# Designing a nanobody against a Ketobacter DUF2789 protein

The target is a DUF2789 domain-containing protein from Ketobacter.

Target sequence: MDSVYYSMCNLFKQLGLPNEPENIDEFIAQHRDLSNGTSIEQAPFWNDSQSQFLKSAIDEDSEWCEAVDQLDARLRY

Starting nanobody, numbered sequentially along the chain: QVQLQESGGGLVQPGGSLRLSCSASGSGFMISRMGWYRQALGKQRELVANIRRGGNAKYIDSVKGRFTISRDNAKNMVYLQMNSLKPEDTAVYFCNARIVFYTPDGEIDDYWGQGTQVTVSS

Backbone model:
């Protein structure tokens, strides 16, 4: 069982972002108007390393994939 | 609401092939992972194979080299190609999907189909 390590908070740590629940909510509120035509890893608010981490997580089907999927869904709400 | 519908089961001789399909209907979600479980008479349900959004597949040892899982993300479909079937593959096969909803919380949950019977008779 490893879902705690691959949590939304730890995903934000991996992205180098403030990772408390309040920070996560604020990030999503700030950026949630993500266009349906834009893949999450291609959103304009990521730096290059953040974008590459996300692309790798999806392409390589990593253990981060579920947290990335949840973030993706929340950004398009 | 999300509903999963399996198809493609049936009766086949040993060494034969079947292709199972599962469609997910509904809106307001994405599918994180899809897969197949099976339950033989008198046994517990077991994973057969699953595949995540990126296409990486995992299989139990007893089906490796014989079964292939694939998915079509645009159609919300998952497929299980079953080759070189054996009597021990006889079971009800269930589709499973791990669904993420477009909601403020990004809720995630597992959904199951009703199952489709696969019978391999000698």
């Amino acid at each position: 069982m490893d879902s705690v390590y691959y949590s939304m908070c730890n995903l934000f740590k991996q992205l180098g972002l403030p990772n408390e629940p309040e920070n996560i909510d604020e990030f999503i509120a700030q950026h949630r108007d993500l266009s349906n035509g834009t893949s999450i890893e291609q959103a304009p608010f990521w730096n290059d390393s953040q974008s590459q981490f996300l692309k790798s997580a999806i392409d390589e089907d990593s253990e981060w994939c579920e947290a990335v999927d949840q973030l993706d869904a929340r950004l398009r709400y | 609401q999300v509903q999963l519908q399996e198809s493609g089961g049936g009766l086949v001789q040993p060494g034969g092939s079947l292709r199972l399909s599962c469609s997910a209907s509904g809106s307001g979600f994405m599918i994180s992972r899809m897969g197949w479980y099976r339950q033989a008479l008198g046994k517990q349900r077991e994973l057969v194979a699953n595949i995540r959004r990126g296409g990486n597949a995992k299989y139990i040892d007893s089906v490796k080299g014989r079964f292939t899982i694939s998915r079509d993300n645009a159609k919300n479909m998952v497929y299980l190609q079953m080759n070189s079937l054996k009597p021990e593959d006889t079971a009800v096969y269930f589709c499973n999907a791990r669904i993420v909803f477009y909601t403020p919380d990004g809720e995630i949950d597992d959904y199951w189909g009703q199952g489709t019977q696969v019978t391999v008779s000698s």

All structures and outcomes here are computed predictions rather than measurements, and real binding may differ.

## Candidate 1: S32→K, R52→N, G54→P

In the parent, meaning the best design so far, binder S32 in CDR1 hydrogen-bonds to target D69. In CDR2, R52 rests against target D61, and G54 grazes target I58, D59 and D61. The three swaps yield a binder predicted to grip less firmly, so the parent stays.

No reliable bound arrangement emerges. Lysine may crowd position 32, asparagine removes a positive charge beside an acid, and proline restricts the backbone, but these effects cannot be separated.

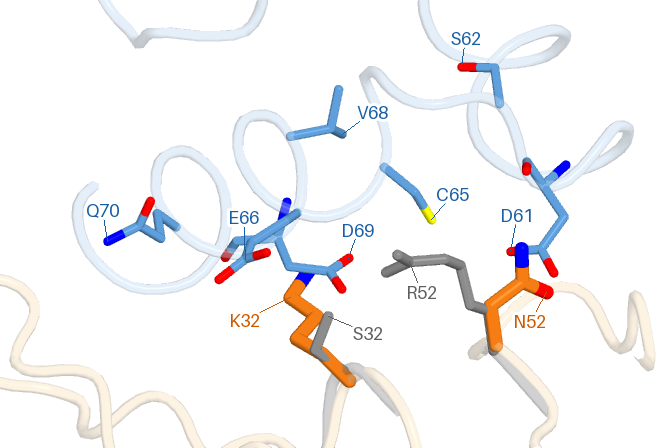
S32→K and R52→N laid onto the parent's pose near target D61, C65, E66 and D69, with old side chains gray, new ones orange and target residues blue. Here and below, any dashes link polar atoms that lie close in one sampled model; a bond that most other predictions lack is treated as absent in the text.

## Candidate 2: F101→S

Binder F101, in CDR3, only brushes target A73. Serine here is likely detrimental to binding and is not kept.

The variant cannot be placed confidently on the target. So faint a contact hardly explains this; perhaps the ring supports the shape of CDR3.

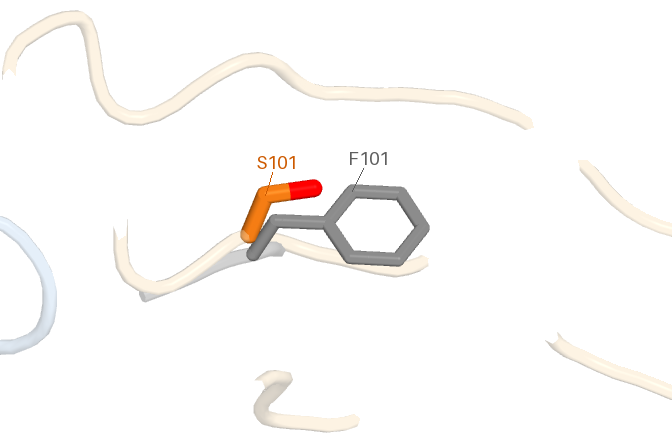
F101→S, with no target residue close enough to be drawn.

## Candidate 3: G54→K

Binder G54 lies at the edge of the interface, just reaching target I58, D59 and D61. The lysine variant's predicted affinity stays about level with that of the parent, which is retained.

K54 now leans on target I58. The extra contact may be too peripheral to repay the cost of ordering a flexible side chain.

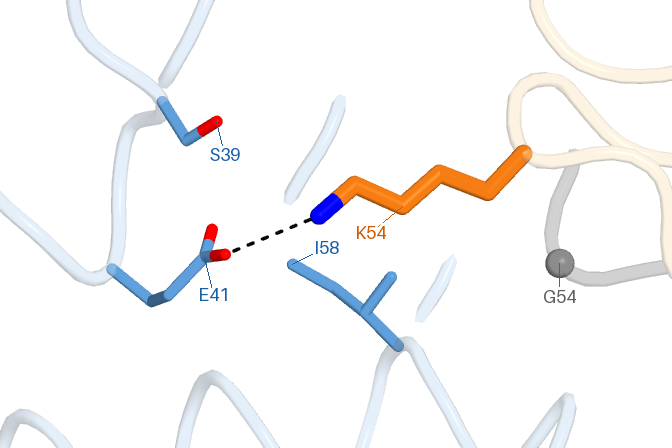
G54→K with target S39, E41 and I58.

## Candidate 4: R98→Y

Binder R98, in CDR3, forms a salt bridge with target E66. Owing to the tyrosine swap, the modelled complex weakens, and arginine stays.

Y98 scarcely reaches E66. Binder R33 picks up a salt bridge to that glutamate, but apparently does not make up for the lost charge at position 98.

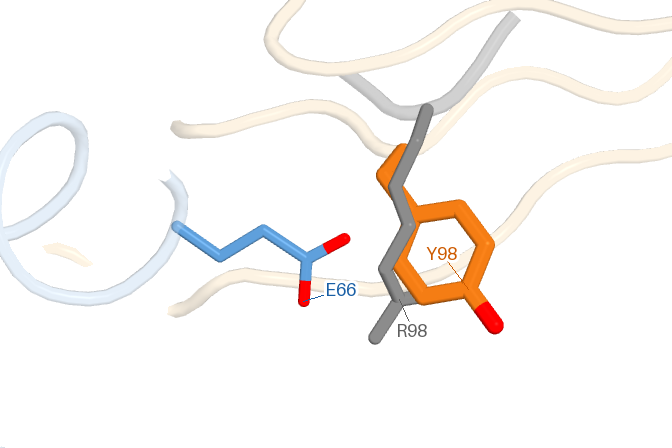
R98→Y with target E66.

## Candidate 5: S32→W

The binder's small S32 sits against target D69 and hydrogen-bonds to it. When tryptophan is modelled there, the complex is greatly destabilized, and the swap is dropped.

The nanobody has no dependable placement. An indole ring is probably too large for a position so close to the target helix.

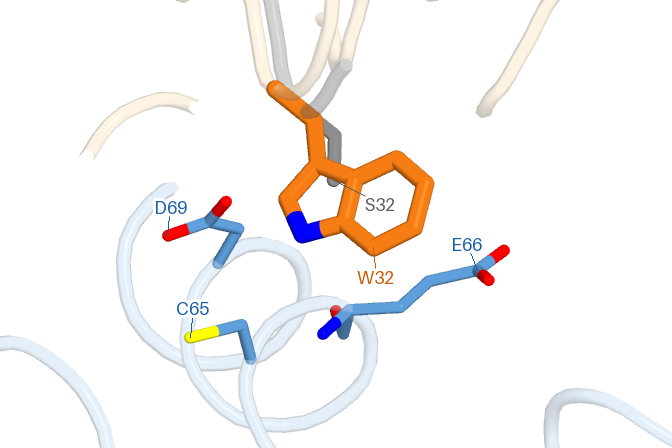
S32→W with target C65, E66 and D69.

## Candidate 6: V100→I, Y102→L, I108→P

In the binder's CDR3, V100 lies across target D69, Q70 and A73, Y102 touches A73, and I108 meets E66 and Q70. Predicted binding by this variant trails far behind that of the parent, which stands.

Its new contacts are too uncertain to describe. Proline could distort the loop, or the aromatic ring could be missed, but no single swap can be blamed.

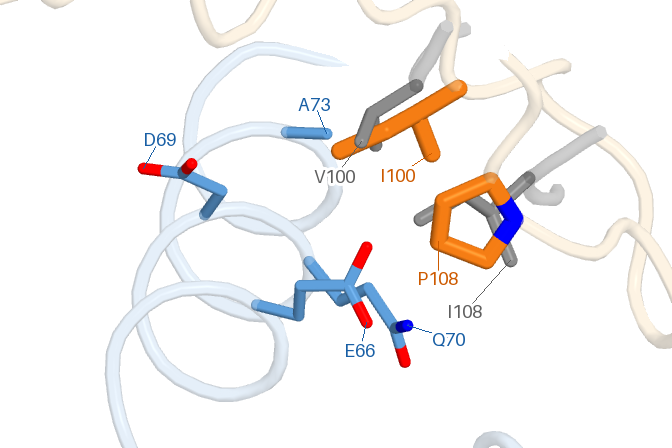
V100→I and I108→P with target E66, D69, Q70 and A73.

## Candidate 7: N56→K

Binder N56, in CDR2, touches target D61 and hydrogen-bonds to it through its own backbone. Lysine yields a binder expected to grip about as firmly as the parent, and is not adopted.

K56 only skims target D59, E60 and D61, while binder I108 loses contact with target Q70. General attraction to the acidic patch may offset the lost contacts.

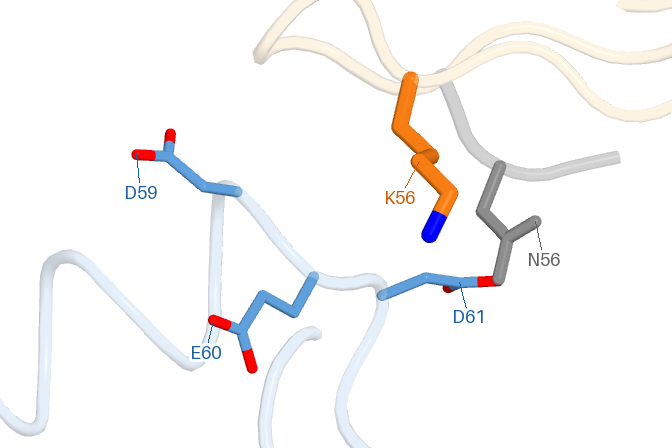
N56→K with target D59, E60 and D61.

## Candidate 8: A57→T, V100→I, D105→W

Binder A57, in CDR2, has no lasting target contact. In CDR3, V100 covers target D69, Q70 and A73, and D105 grazes target R74. Together the swaps are likely to be highly beneficial for binding, and this candidate becomes the parent.

T57 still has no steady partner, I100 covers the same three residues, and the backbone of W105 hydrogen-bonds to target Q70. Isoleucine may fill the space better, and removing an aspartate may suit this acidic target, but the credit belongs to the set. Note that V100→I also appears in candidate 6: a group's outcome says little about any one member.

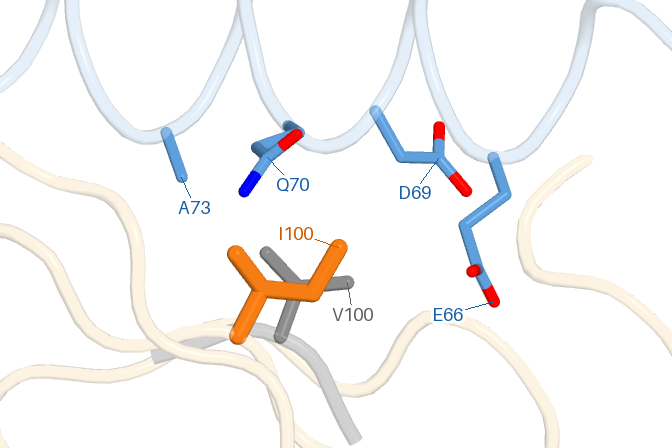
V100→I with target E66, D69, Q70 and A73.

## Candidate 9: S32→Y, K58→L, Y102→F

In the new parent, binder S32 rests on target D69, K58 in CDR2 brushes target D61, and Y102 lies against target A73 and R76. The variant's predicted affinity sinks far below the parent's, so none of the swaps is kept.

No trustworthy docking results. Crowding by tyrosine at position 32 would agree with candidate 5, although losing the lysine charge or the Y102 hydroxyl may contribute.

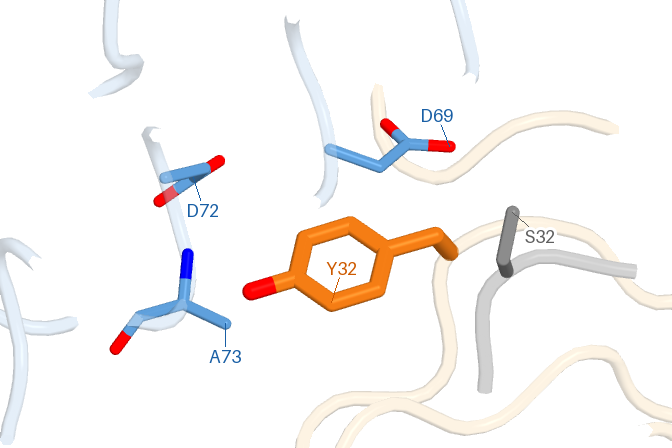
S32→Y with target D69, D72 and A73.

## Candidate 10: I100→V, F101→Y, W105→D

Two swaps restore starting residues, and the third adds a hydroxyl. Binder I100 covers target D69, Q70 and A73, F101 grazes A73, and the W105 backbone bonds to Q70. Owing to these swaps, the modelled complex weakens sharply, and the parent remains.

V100 and Y101 keep the same partners, but D105 loses the hydrogen bond and only skims target Q70 and R74. Binder N56 trades its packing against target D61 for hydrogen bonds to the backbone of target I58 and D59. The reversions, the hydroxyl or both could be responsible.

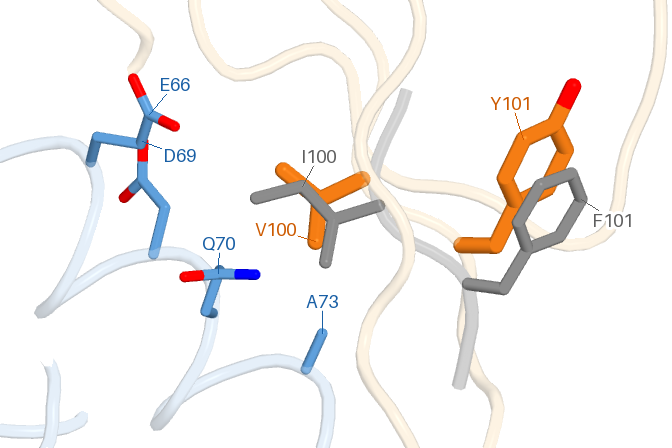
I100→V and F101→Y with target E66, D69, Q70 and A73.

## Candidate 11: M30→L, I100→V, W105→D

The same two reversions, both beside target Q70, now accompany a CDR1 swap at binder M30, which lies over target D69, D72 and A73. When this set is modelled, the complex is about as stable as before, and the parent is kept.

L30 and V100 preserve their predecessors' contacts, D105 again lacks the bond to Q70, and binder R98 stops packing against target E66. The contrast with candidate 10 suggests that L30 compensates for the reversions, that Y101 is costly, or both.

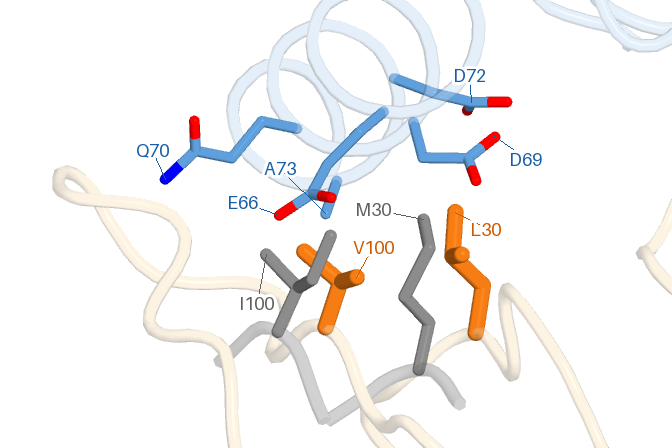
I100→V and M30→L with target D69, Q70, D72 and A73.

## Candidate 12: M30→V, S32→L, F101→I

Binder M30 spans target D69, D72 and A73, S32 adjoins D69, and F101 just reaches A73. Computed binding by the variant falls far short of the parent's, and it is set aside.

Its position on the target is unresolved. Leucine probably crowds position 32, while the shorter valine and the loss of the F101 ring may add to the cost.

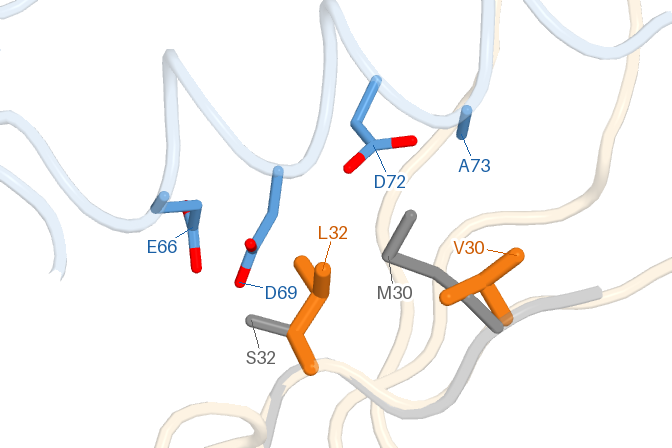
M30→V and S32→L laid onto the parent's pose, with target E66, D69, D72 and A73.

## Candidate 13: S32→F, R98→D, T103→I

Binder S32 touches target D69, R98 lies against target E66 in a salt bridge, and T103 in CDR3 brushes target R74 and Y77. These swaps yield a binder predicted to grip far less firmly, so the parent continues.

No convincing complex is found. Bulk at position 32 and an acid facing E66 are both plausible causes, and the role of I103 is unknown.

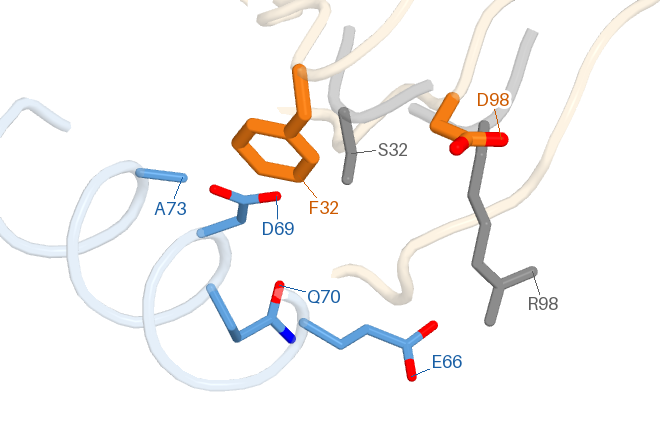
S32→F and R98→D with target E66, D69, Q70 and A73.

## Candidate 14: M30→N

Binder M30, which covers target D69, D72 and A73, is now swapped alone. Asparagine is likely to be severely detrimental to binding and is not carried forward.

N30 makes no lasting contact. Binder S32 leaves D69 to hydrogen-bond with target E66, R53 loses its salt bridge to D72, and R52 no longer rests on target C65, although R52 and N56 gain hydrogen bonds with target D61. A short polar amide seems unable to replace nonpolar packing on the helix, allowing neighbouring contacts to shift.

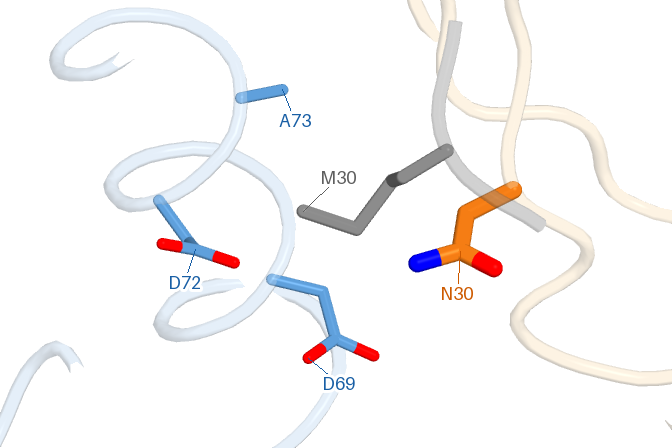
M30→N with target D69, D72 and A73.

## Candidate 15: M30→L

The same methionine over target D69, D72 and A73 becomes leucine, with nothing else changed. The variant's predicted affinity rises above the parent's, making it the new parent.

L30 keeps all three contacts. Binder N56 gains a hydrogen bond to the backbone of target D61, while R98 and I108 lose packing against target E66 and Q70, respectively. These changes do not clearly explain the gain. Leucine may offer similar nonpolar coverage with less flexibility to give up on binding.

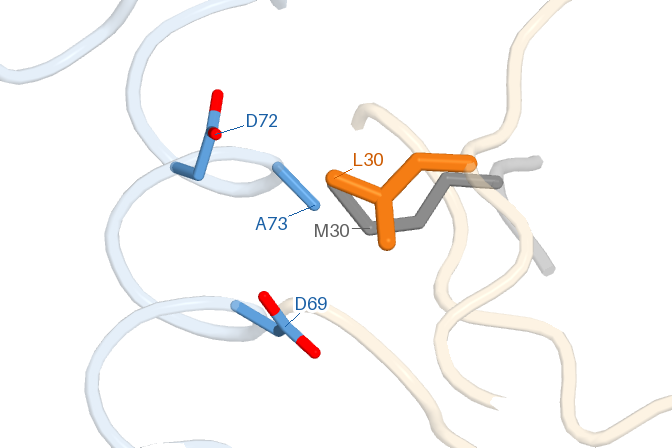
M30→L with target D69, D72 and A73.

## Candidate 16: I100→K, P104→I, I108→A

In CDR3, binder I100 covers target D69, Q70 and A73, and I108 touches target E66. P104 rests on target Y77 and hydrogen-bonds through its backbone to target R74. Owing to the three swaps, the modelled complex weakens greatly, and the parent stays.

No bound geometry can be assigned with confidence. The set may both loosen the loop by removing proline and strip away nonpolar packing.

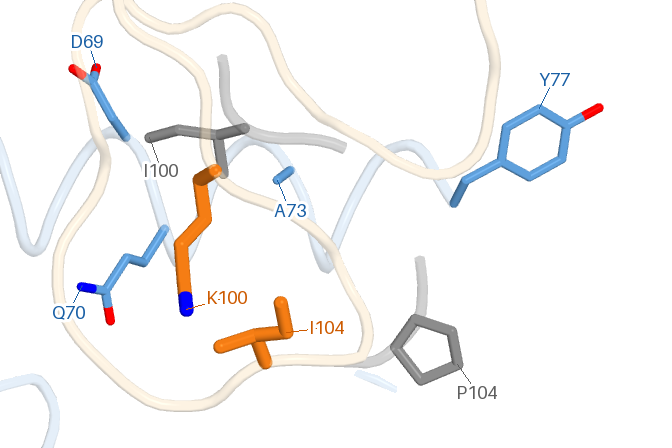
I100→K and P104→I with target D69, Q70, A73 and Y77.

## The resulting design

The best design is candidate 15, which carries M30→L, A57→T, V100→I and D105→W. It is predicted to bind far better than the starting nanobody, with a confidently modelled interface.

Final sequence: QVQLQESGGGLVQPGGSLRLSCSASGSGFLISRMGWYRQALGKQRELVANIRRGGNTKYIDSVKGRFTISRDNAKNMVYLQMNSLKPEDTAVYFCNARIIFYTPWGEIDDYWGQGTQVTVSS

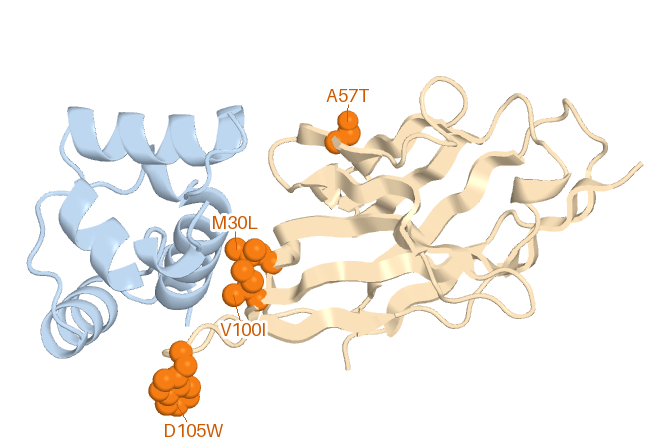
The whole final complex, with the target pale blue, the binder pale orange and side chains that differ from the start as orange spheres.

## What this target wants from a binder

The predictions favor nonpolar side chains on the target helix around D69, Q70, D72 and A73. At binder position 30, leucine does better than methionine, and asparagine far worse. Binder I100 covers the same helix, flanked by Y102 on target A73 and R76 and by I108 on target E66. I100 and W105 appear helpful as a pair, judging from candidates 11 and 15, but neither they nor T57 are tested alone.

The favored design meets the target's acids with arginines: binder R52 pairs with D61, R53 with D69 and D72, and R98 with E66. Placement seems to matter, since lysine at binder position 54 or 56 brings no predicted gain. The CDR3 backbone adds hydrogen bonds from P104 to target R74 and from W105 and G106 to target Q70.

The predictions also favor keeping the binder's small S32 and its F101, despite the latter's faint contact. Every candidate that alters either fares worse, though only S32→W and F101→S are isolated. They argue against bulk at 32, a short polar residue at 30 and loss of the positive charge at 98. Combined swaps that disturb Y102, P104 or I108 also fare poorly, with the individual causes unresolved.